User: The target is a Bacillota protein containing a pyruvate/ketoisovalerate oxidoreductase catalytic domain. How does this minibinder sit on it?

Target: MIKKEIIFAGFGGQGILTIGKLLAYAAMDKGLNVSWLPSYGPEMRGGTANCSVIISNEEVGSPVISKADGLVVMNKPSLDKFINSIKRDGILIVDSDMIKEKINLEEIEVYKIDAETKAEGLGDKRNANMILLGFLVEKLKIITIEELIASVKSHGKKEYYNLNKEAIELGAKEAKKYNTN

Starting binder: MTEEQKEFFKLYLKMMDKLEKIAKEKKGGEEFYKLIEKFAELVFILFKKNLDIKYLKEVFEKFYKELESR

Predicted complex (target, then binder):
Amino acid sequence: MIKKEIIFAGFGGQGILTIGKLLAYAAMDKGLNVSWLPSYGPEMRGGTANCSVIISNEEVGSPVISKADGLVVMNKPSLDKFINSIKRDGILIVDSDMIKEKINLEEIEVYKIDAETKAEGLGDKRNANMILLGFLVEKLKIITIEELIASVKSHGKKEYYNLNKEAIELGAKEAKKYNTN
Amino acid sequence: MTEEQKEFFKLYLKMMDKLEKIAKEKKGGEEFYKLIEKFAELVFILFKKNLDIKYLKEVFEKFYKELESR
Repeated sequence: MIKKEIIFAGFGGQGILTIGKLLAYAAMDKGLNVSWLPSYGPEMRGGTANCSVIISNEEVGSPVISKADGLVVMNKPSLDKFINSIKRDGILIVDSDMIKEKINLEEIEVYKIDAETKAEGLGDKRNANMILLGFLVEKLKIITIEELIASVKSHGKKEYYNLNKEAIELGAKEAKKYNTN
Repeated sequence: MTEEQKEFFKLYLKMMDKLEKIAKEKKGGEEFYKLIEKFAELVFILFKKNLDIKYLKEVFEKFYKELESR
């Protein structure tokens, strides 16, 4: 059985729901079973949003995640909400431009990446979400970066494809710095 | 996923895009966003039961058009 449960969380304007949908499209295109479920918090106007993505080679029984294999957070409220919802040996990816606090968690791989700074260096700070997506996909390896980029071309906005591709590739490059094989 | 399941899943994600856009443009309140969440949960149940995808698409497209006409 291959199954990955991923939570993406941040402010509504940070593109959290978008990167969850793109991951879901990529899993679907690869022929995997997938679910995508949003949560629009009571603070939706300037508050938090999140989505749950489950990817499996078998039927998905429930779209609800209690403990995630991967958690990506783009703000402090989302970190606080989900920090206890990560599986043992799970992955936490944090936007260090948005979250400055030191994070010490036993049996959790914690990765900090200055995604907004790096996105601004590519020309658009709003692509921080795509950098985080590329980082996550490279670490989880349930799909390849090439498969993700192909699905972004097919299902994403055409006018943003080149920028999104560059951001995803940068995120993957940063993640490879931690590949020890 | 079968090809029919892929077609339904794509429709689901496109409907969610549209509902979220409507909610943002109409400055939808917390109750409207909660309705969208419940819609997503219902769609998962329908998807899991592997119902007639053609019929579900017709129903959901009609529902979507009625929401837009408000």

Reply: The complexes are models, so every structure and binding outcome here is computed, not measured. Two of the binder's three helices form most of the interface. On helix 1, F9, Y12, L13 and M16 cover a largely nonpolar patch around target Y25, M28 and W36, while D17 and E20 form salt bridges with target K21. Helix 2 runs from target Y40, past P38, to the loop at V60 to P63.

User: What do I36W, E37F and F44H do together?

Reply: This mutant scores far below the start. Binder W36 trades target Y40 for L17, W36 and P38, and F37 loses the glutamate's hydrogen bond to the target Y40 backbone. H44 reaches only target L37 and P63, where phenylalanine covered S35 and V60 to P63. That thinner coverage may matter, but the three effects cannot be separated.

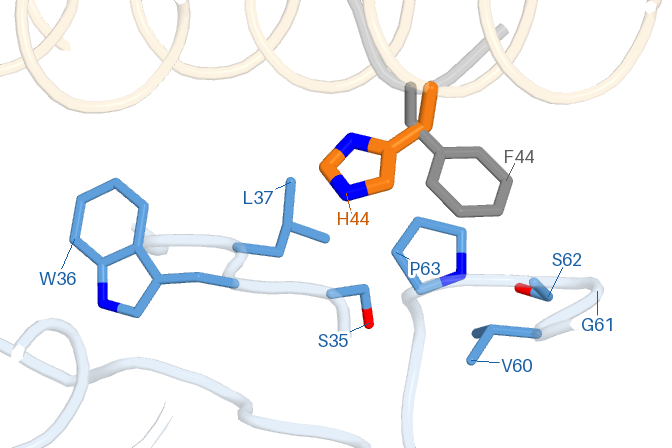
F44H near target S35, L37 and V60 to P63, with the old side chain gray, the new one orange and target residues blue. In every panel, a dashed line is a polar contact in that particular model; the text follows the consensus of the predictions, so the two can differ.

User: And E37L alone?

Reply: The modelled interaction gets stronger, making this the current lead. The binder's leucine gives up target S39 and Y40 for a nonpolar contact with the target's own L37. Elsewhere, binder F9 gains target W36, and binder K48 forms a salt bridge with target E59. These gains may outweigh the lost hydrogen bond.

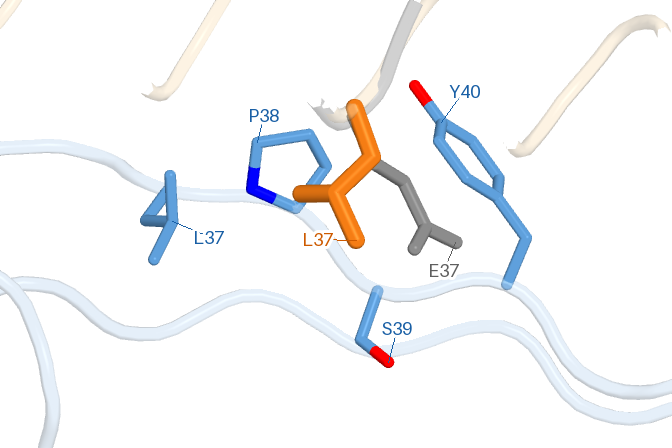
E37L beside target L37, P38, S39 and Y40.

User: Building on that, what about M1L, K10S and Y33F?

Reply: They are predicted to be very harmful, and the model cannot place the binder reliably. In the current lead, M1 and K10 both touch target M28, and Y33 meets target Y40 and M44. Shortening K10 or removing Y33's hydroxyl could matter, as could reshaping M1.

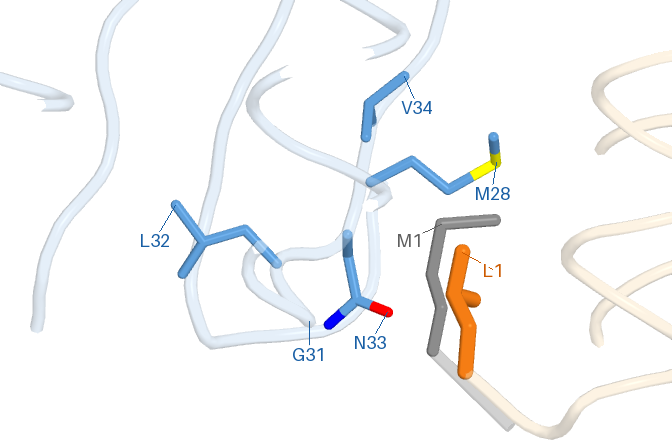
M1L with target M28 and G31 to V34.

User: How do E20S, Y33M and K48L fare?

Reply: By the model, this mutant is much less likely to bind, and its placement is uncertain. The replacements remove the charges that pair with target K21 and E59, plus the ring against target Y40. Losing both salt bridges is a plausible cause.

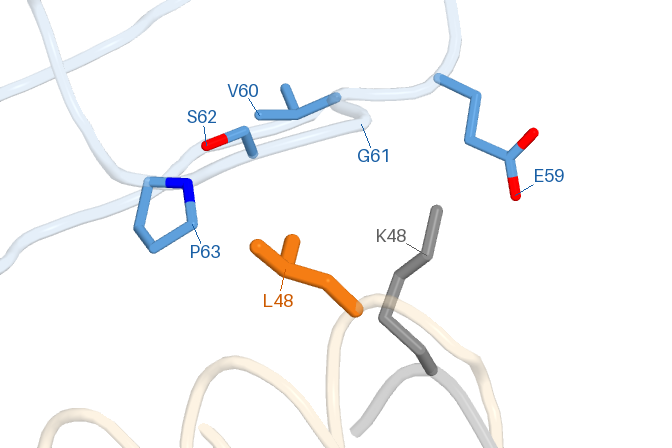
K48L by the target loop from E59 to P63.

User: What of E20A, E41F and K48Y?

Reply: They are expected to reduce affinity sharply, with no dependable binding position. The same two salt bridges become impossible, and a bulky ring replaces E41, which only grazed target L37. The shared charge losses are suggestive, though neither is isolated.

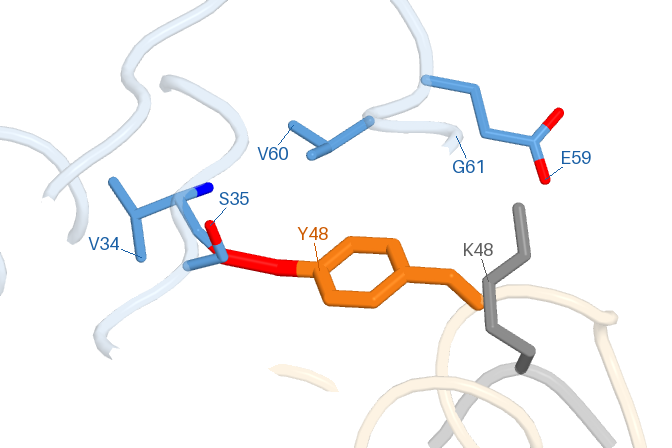
K48Y near target V34, S35 and E59 to G61.

User: What happens with L13D?

Reply: The mutant scores far below the current lead, and the model finds no convincing arrangement. Binder L13 rests against target Y25 and W36. Aspartate probably fails because it offers less nonpolar surface and puts a charge where shedding water is costly.

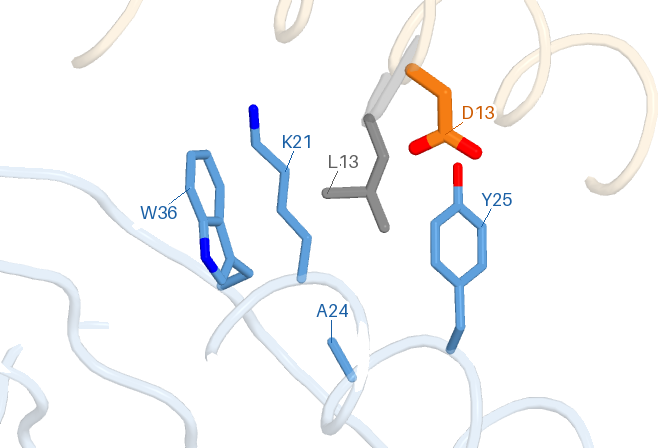
L13D, overlaid on the current lead's pose, with target K21, A24, Y25 and W36.

User: And D17Q, E20Y and L37M?

Reply: The modelled interaction gets much weaker, leaving the binder's position unresolved. Both acidic partners of target K21 are gone, which seems a likelier cause than exchanging one nonpolar side chain for another against target L37.

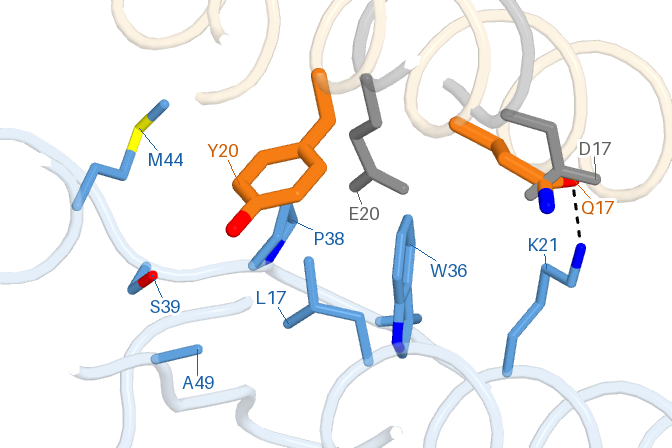
E20Y and D17Q with target L17, K21, W36, P38 and M44.

User: How about K10Y, Y33I and K48N?

Reply: This combination is predicted to be strongly harmful and yields no trustworthy complex. It alters the contact with target M28, removes the ring beside target Y40 and M44, and drops the charge facing target E59. Any of these could contribute.

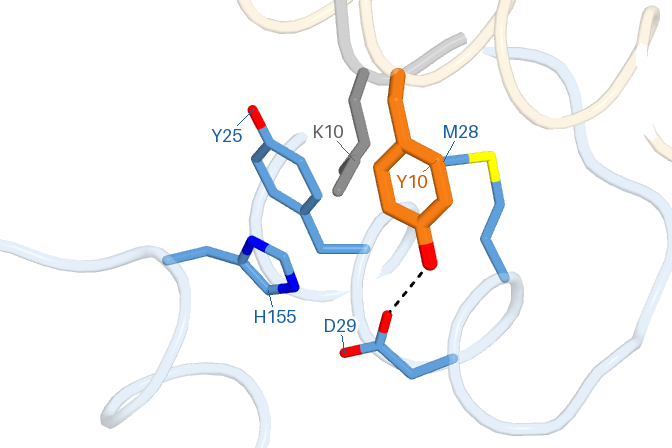
K10Y near target Y25, M28, D29 and H155.

User: Does K57R change anything?

Reply: It is predicted to be harmless, with no real gain, so the current lead stays. This helix 3 position keeps its positive charge, and neither side chain consistently reaches the target.

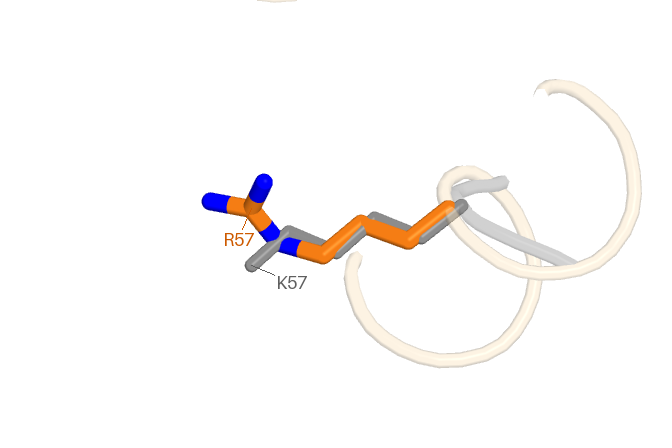
K57R, with no target residue near enough to show.

User: What about F47L?

Reply: Binding becomes far less likely, by the model. Neither side chain holds a target contact, so direct interactions do not explain it. However, binder E20 loses its hydrogen bond to target Y40, binder I36 leaves that ring, and binder F44 loses target G61. F47 may brace the helices that present these residues.

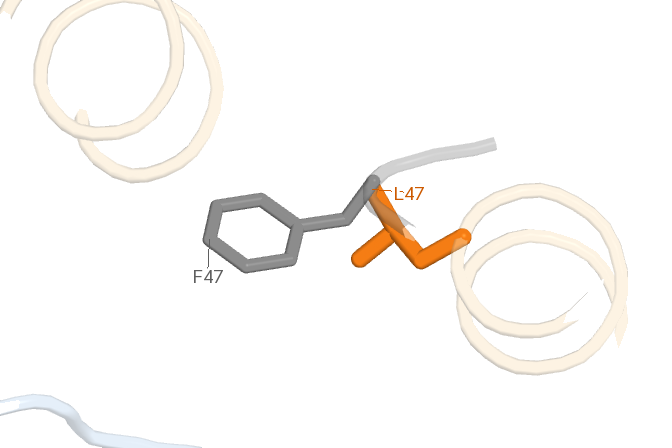
F47L, with no target residue in range.

User: And L67I?

Reply: It scores about level with the current lead and is not kept. Both of these similar side chains, on helix 3, make no lasting contact with the target.

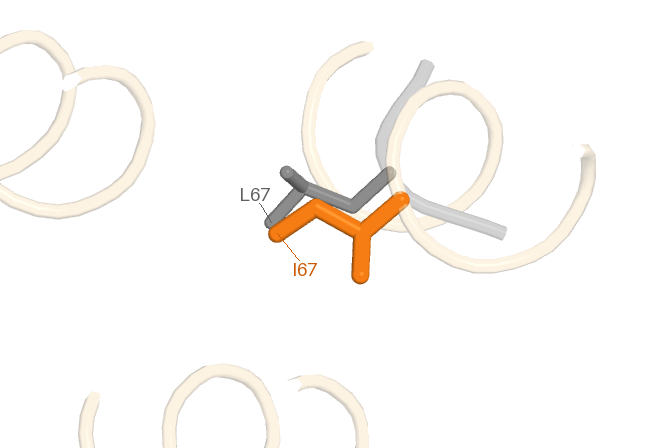
L67I, shown without any nearby target residue.

User: What do M1N, F9L and E20I do?

Reply: A large reduction in affinity is expected, and the binder shifts. N1 lets go of the target's M28 and G31 to V34. L9 touches only target N33 and V34, whereas phenylalanine spanned A24, M28 and V34 to W36. I20 meets target P38 but cannot keep the polar bonds to K21 and Y40. Several anchors seem to loosen at once.

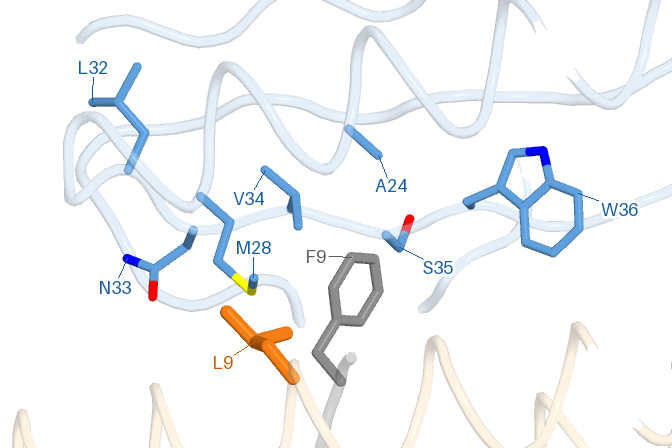
F9L among target A24, M28 and L32 to W36.

User: How does A40L do?

Reply: The modelled interaction weakens greatly. Binder A40 fits against target P38, but leucine keeps no stable contact, and binder I36 and F44 lose target Y40 and G61, respectively. The larger side chain probably keeps helix 2 from seating closely.

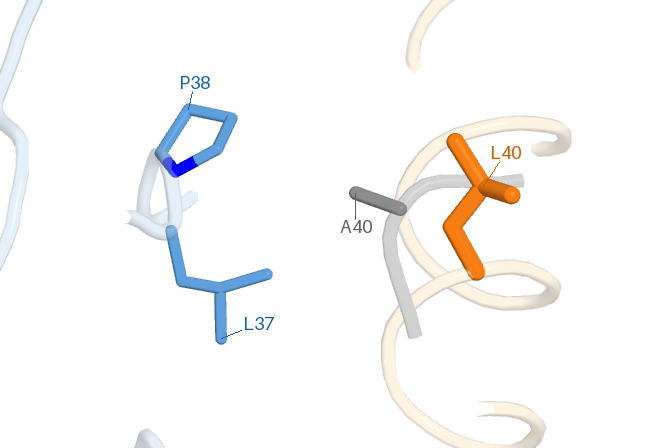
A40L beside target L37 and P38.

User: What about M16Q, Y33R and L37M?

Reply: Together they score far below the current lead, in a shifted position. Q16 keeps target W36 and adds hydrogen bonds to K21 and Y40, but loses P38. R33 and M37 lose their predecessors' contacts, and binder Y12 no longer bonds to the target W36 backbone. The new polar bonds apparently cannot make up for this.

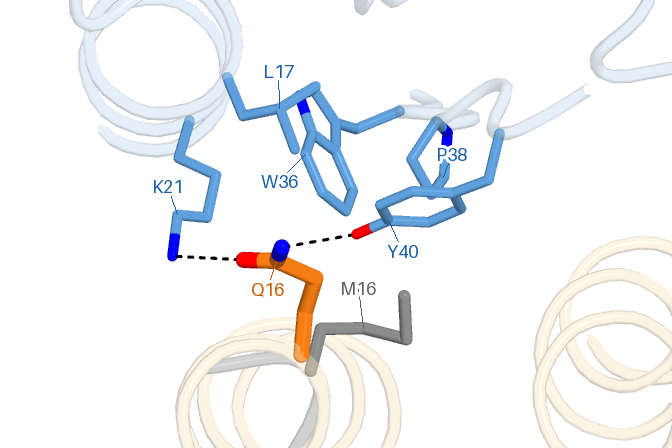
M16Q with target L17, K21, W36, P38 and Y40.

User: And Y12L, Y33L and F44V?

Reply: By the model, the mutant is far less likely to bind, and where it would sit is unclear. Three rings disappear, from beside target W36, Y40 and G61 to P63, along with Y12's hydrogen bond. The smaller side chains probably cover these surfaces poorly.

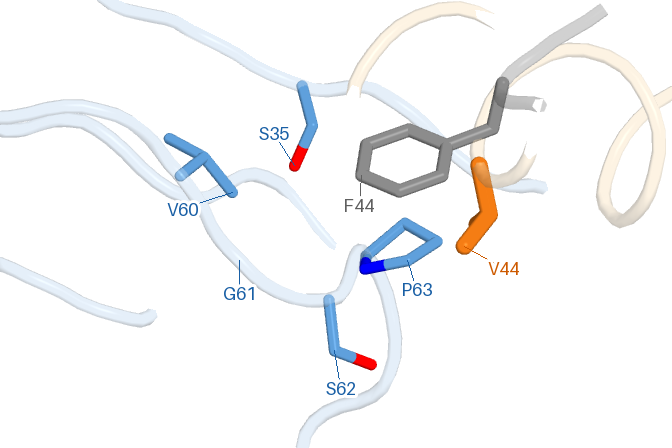
F44V, overlaid on the current lead's pose, with target S35 and V60 to P63.

User: How do L37E, E41M and K48R fare?

Reply: They are expected to enhance affinity, and this mutant becomes the current lead. Restored E37 regains target S39 and the hydrogen bond to the Y40 backbone. M41 lies against target L37 and P63, where glutamate hardly made contact. R48 keeps the salt bridge with target E59, and its backbone partner changes from V60 to G61. Methionine may take over the nonpolar job of binder L37, freeing that position for a polar bond.

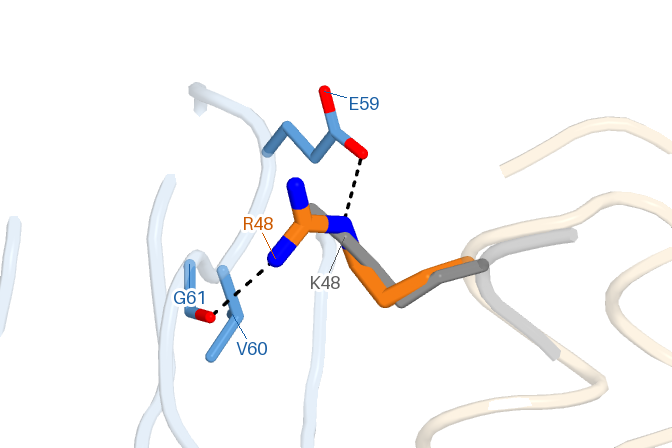
K48R with target E59, V60 and G61.

User: From there, what does A40E do?

Reply: It is predicted to be very harmful. Alanine's close fit with target P38 gives way to glancing contacts with P38, S39 and Y40, and the binder shifts. Since nonpolar leucine also fares badly here, size is the likely shared problem.

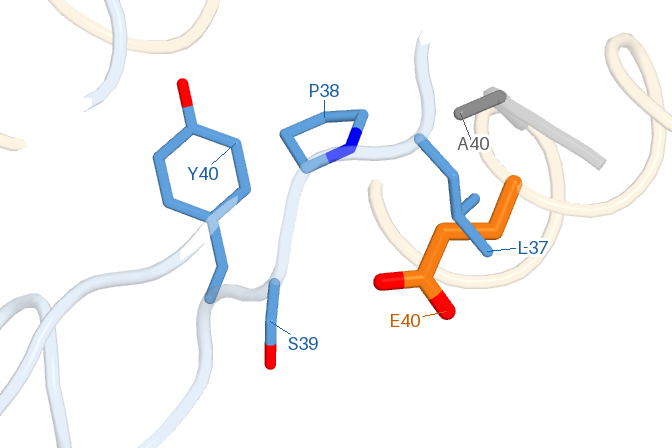
A40E near target L37, P38, S39 and Y40.

User: Which design is best overall?

Reply: The mutant made with L37E, E41M and K48R, which has a confidently modelled interface and scores far above the start. Position 37 is back to glutamate, so that gain belongs to E41M and K48R as a pair.

Final binder: MTEEQKEFFKLYLKMMDKLEKIAKEKKGGEEFYKLIEKFAMLVFILFRKNLDIKYLKEVFEKFYKELESR

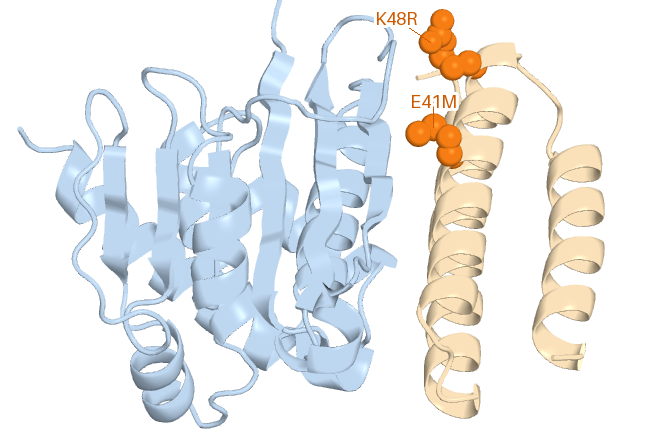
The final complex, with the target pale blue, the binder pale orange and side chains differing from the start as orange spheres.

User: So what does this target want from a binder?

Reply: The predictions favor nonpolar coverage flanked by matched charges. Binder F9, Y12, L13 and M16 cover the patch around target M28 and W36, Y33 meets target Y40, and M41 and F44 sit around target P63. Acidic residues at binder 17 and 20 suit target K21, and a basic one at 48 suits target E59. Binder 37 accepts leucine, or glutamate as in the best design.

Single replacements give the clearest warnings: avoid a charge like aspartate at binder 13, keep 40 as small as alanine against target P38, and retain F47 even though it makes no direct contact. Removing the interface rings or salt bridges also looks unfavorable, though that evidence comes only from combined replacements.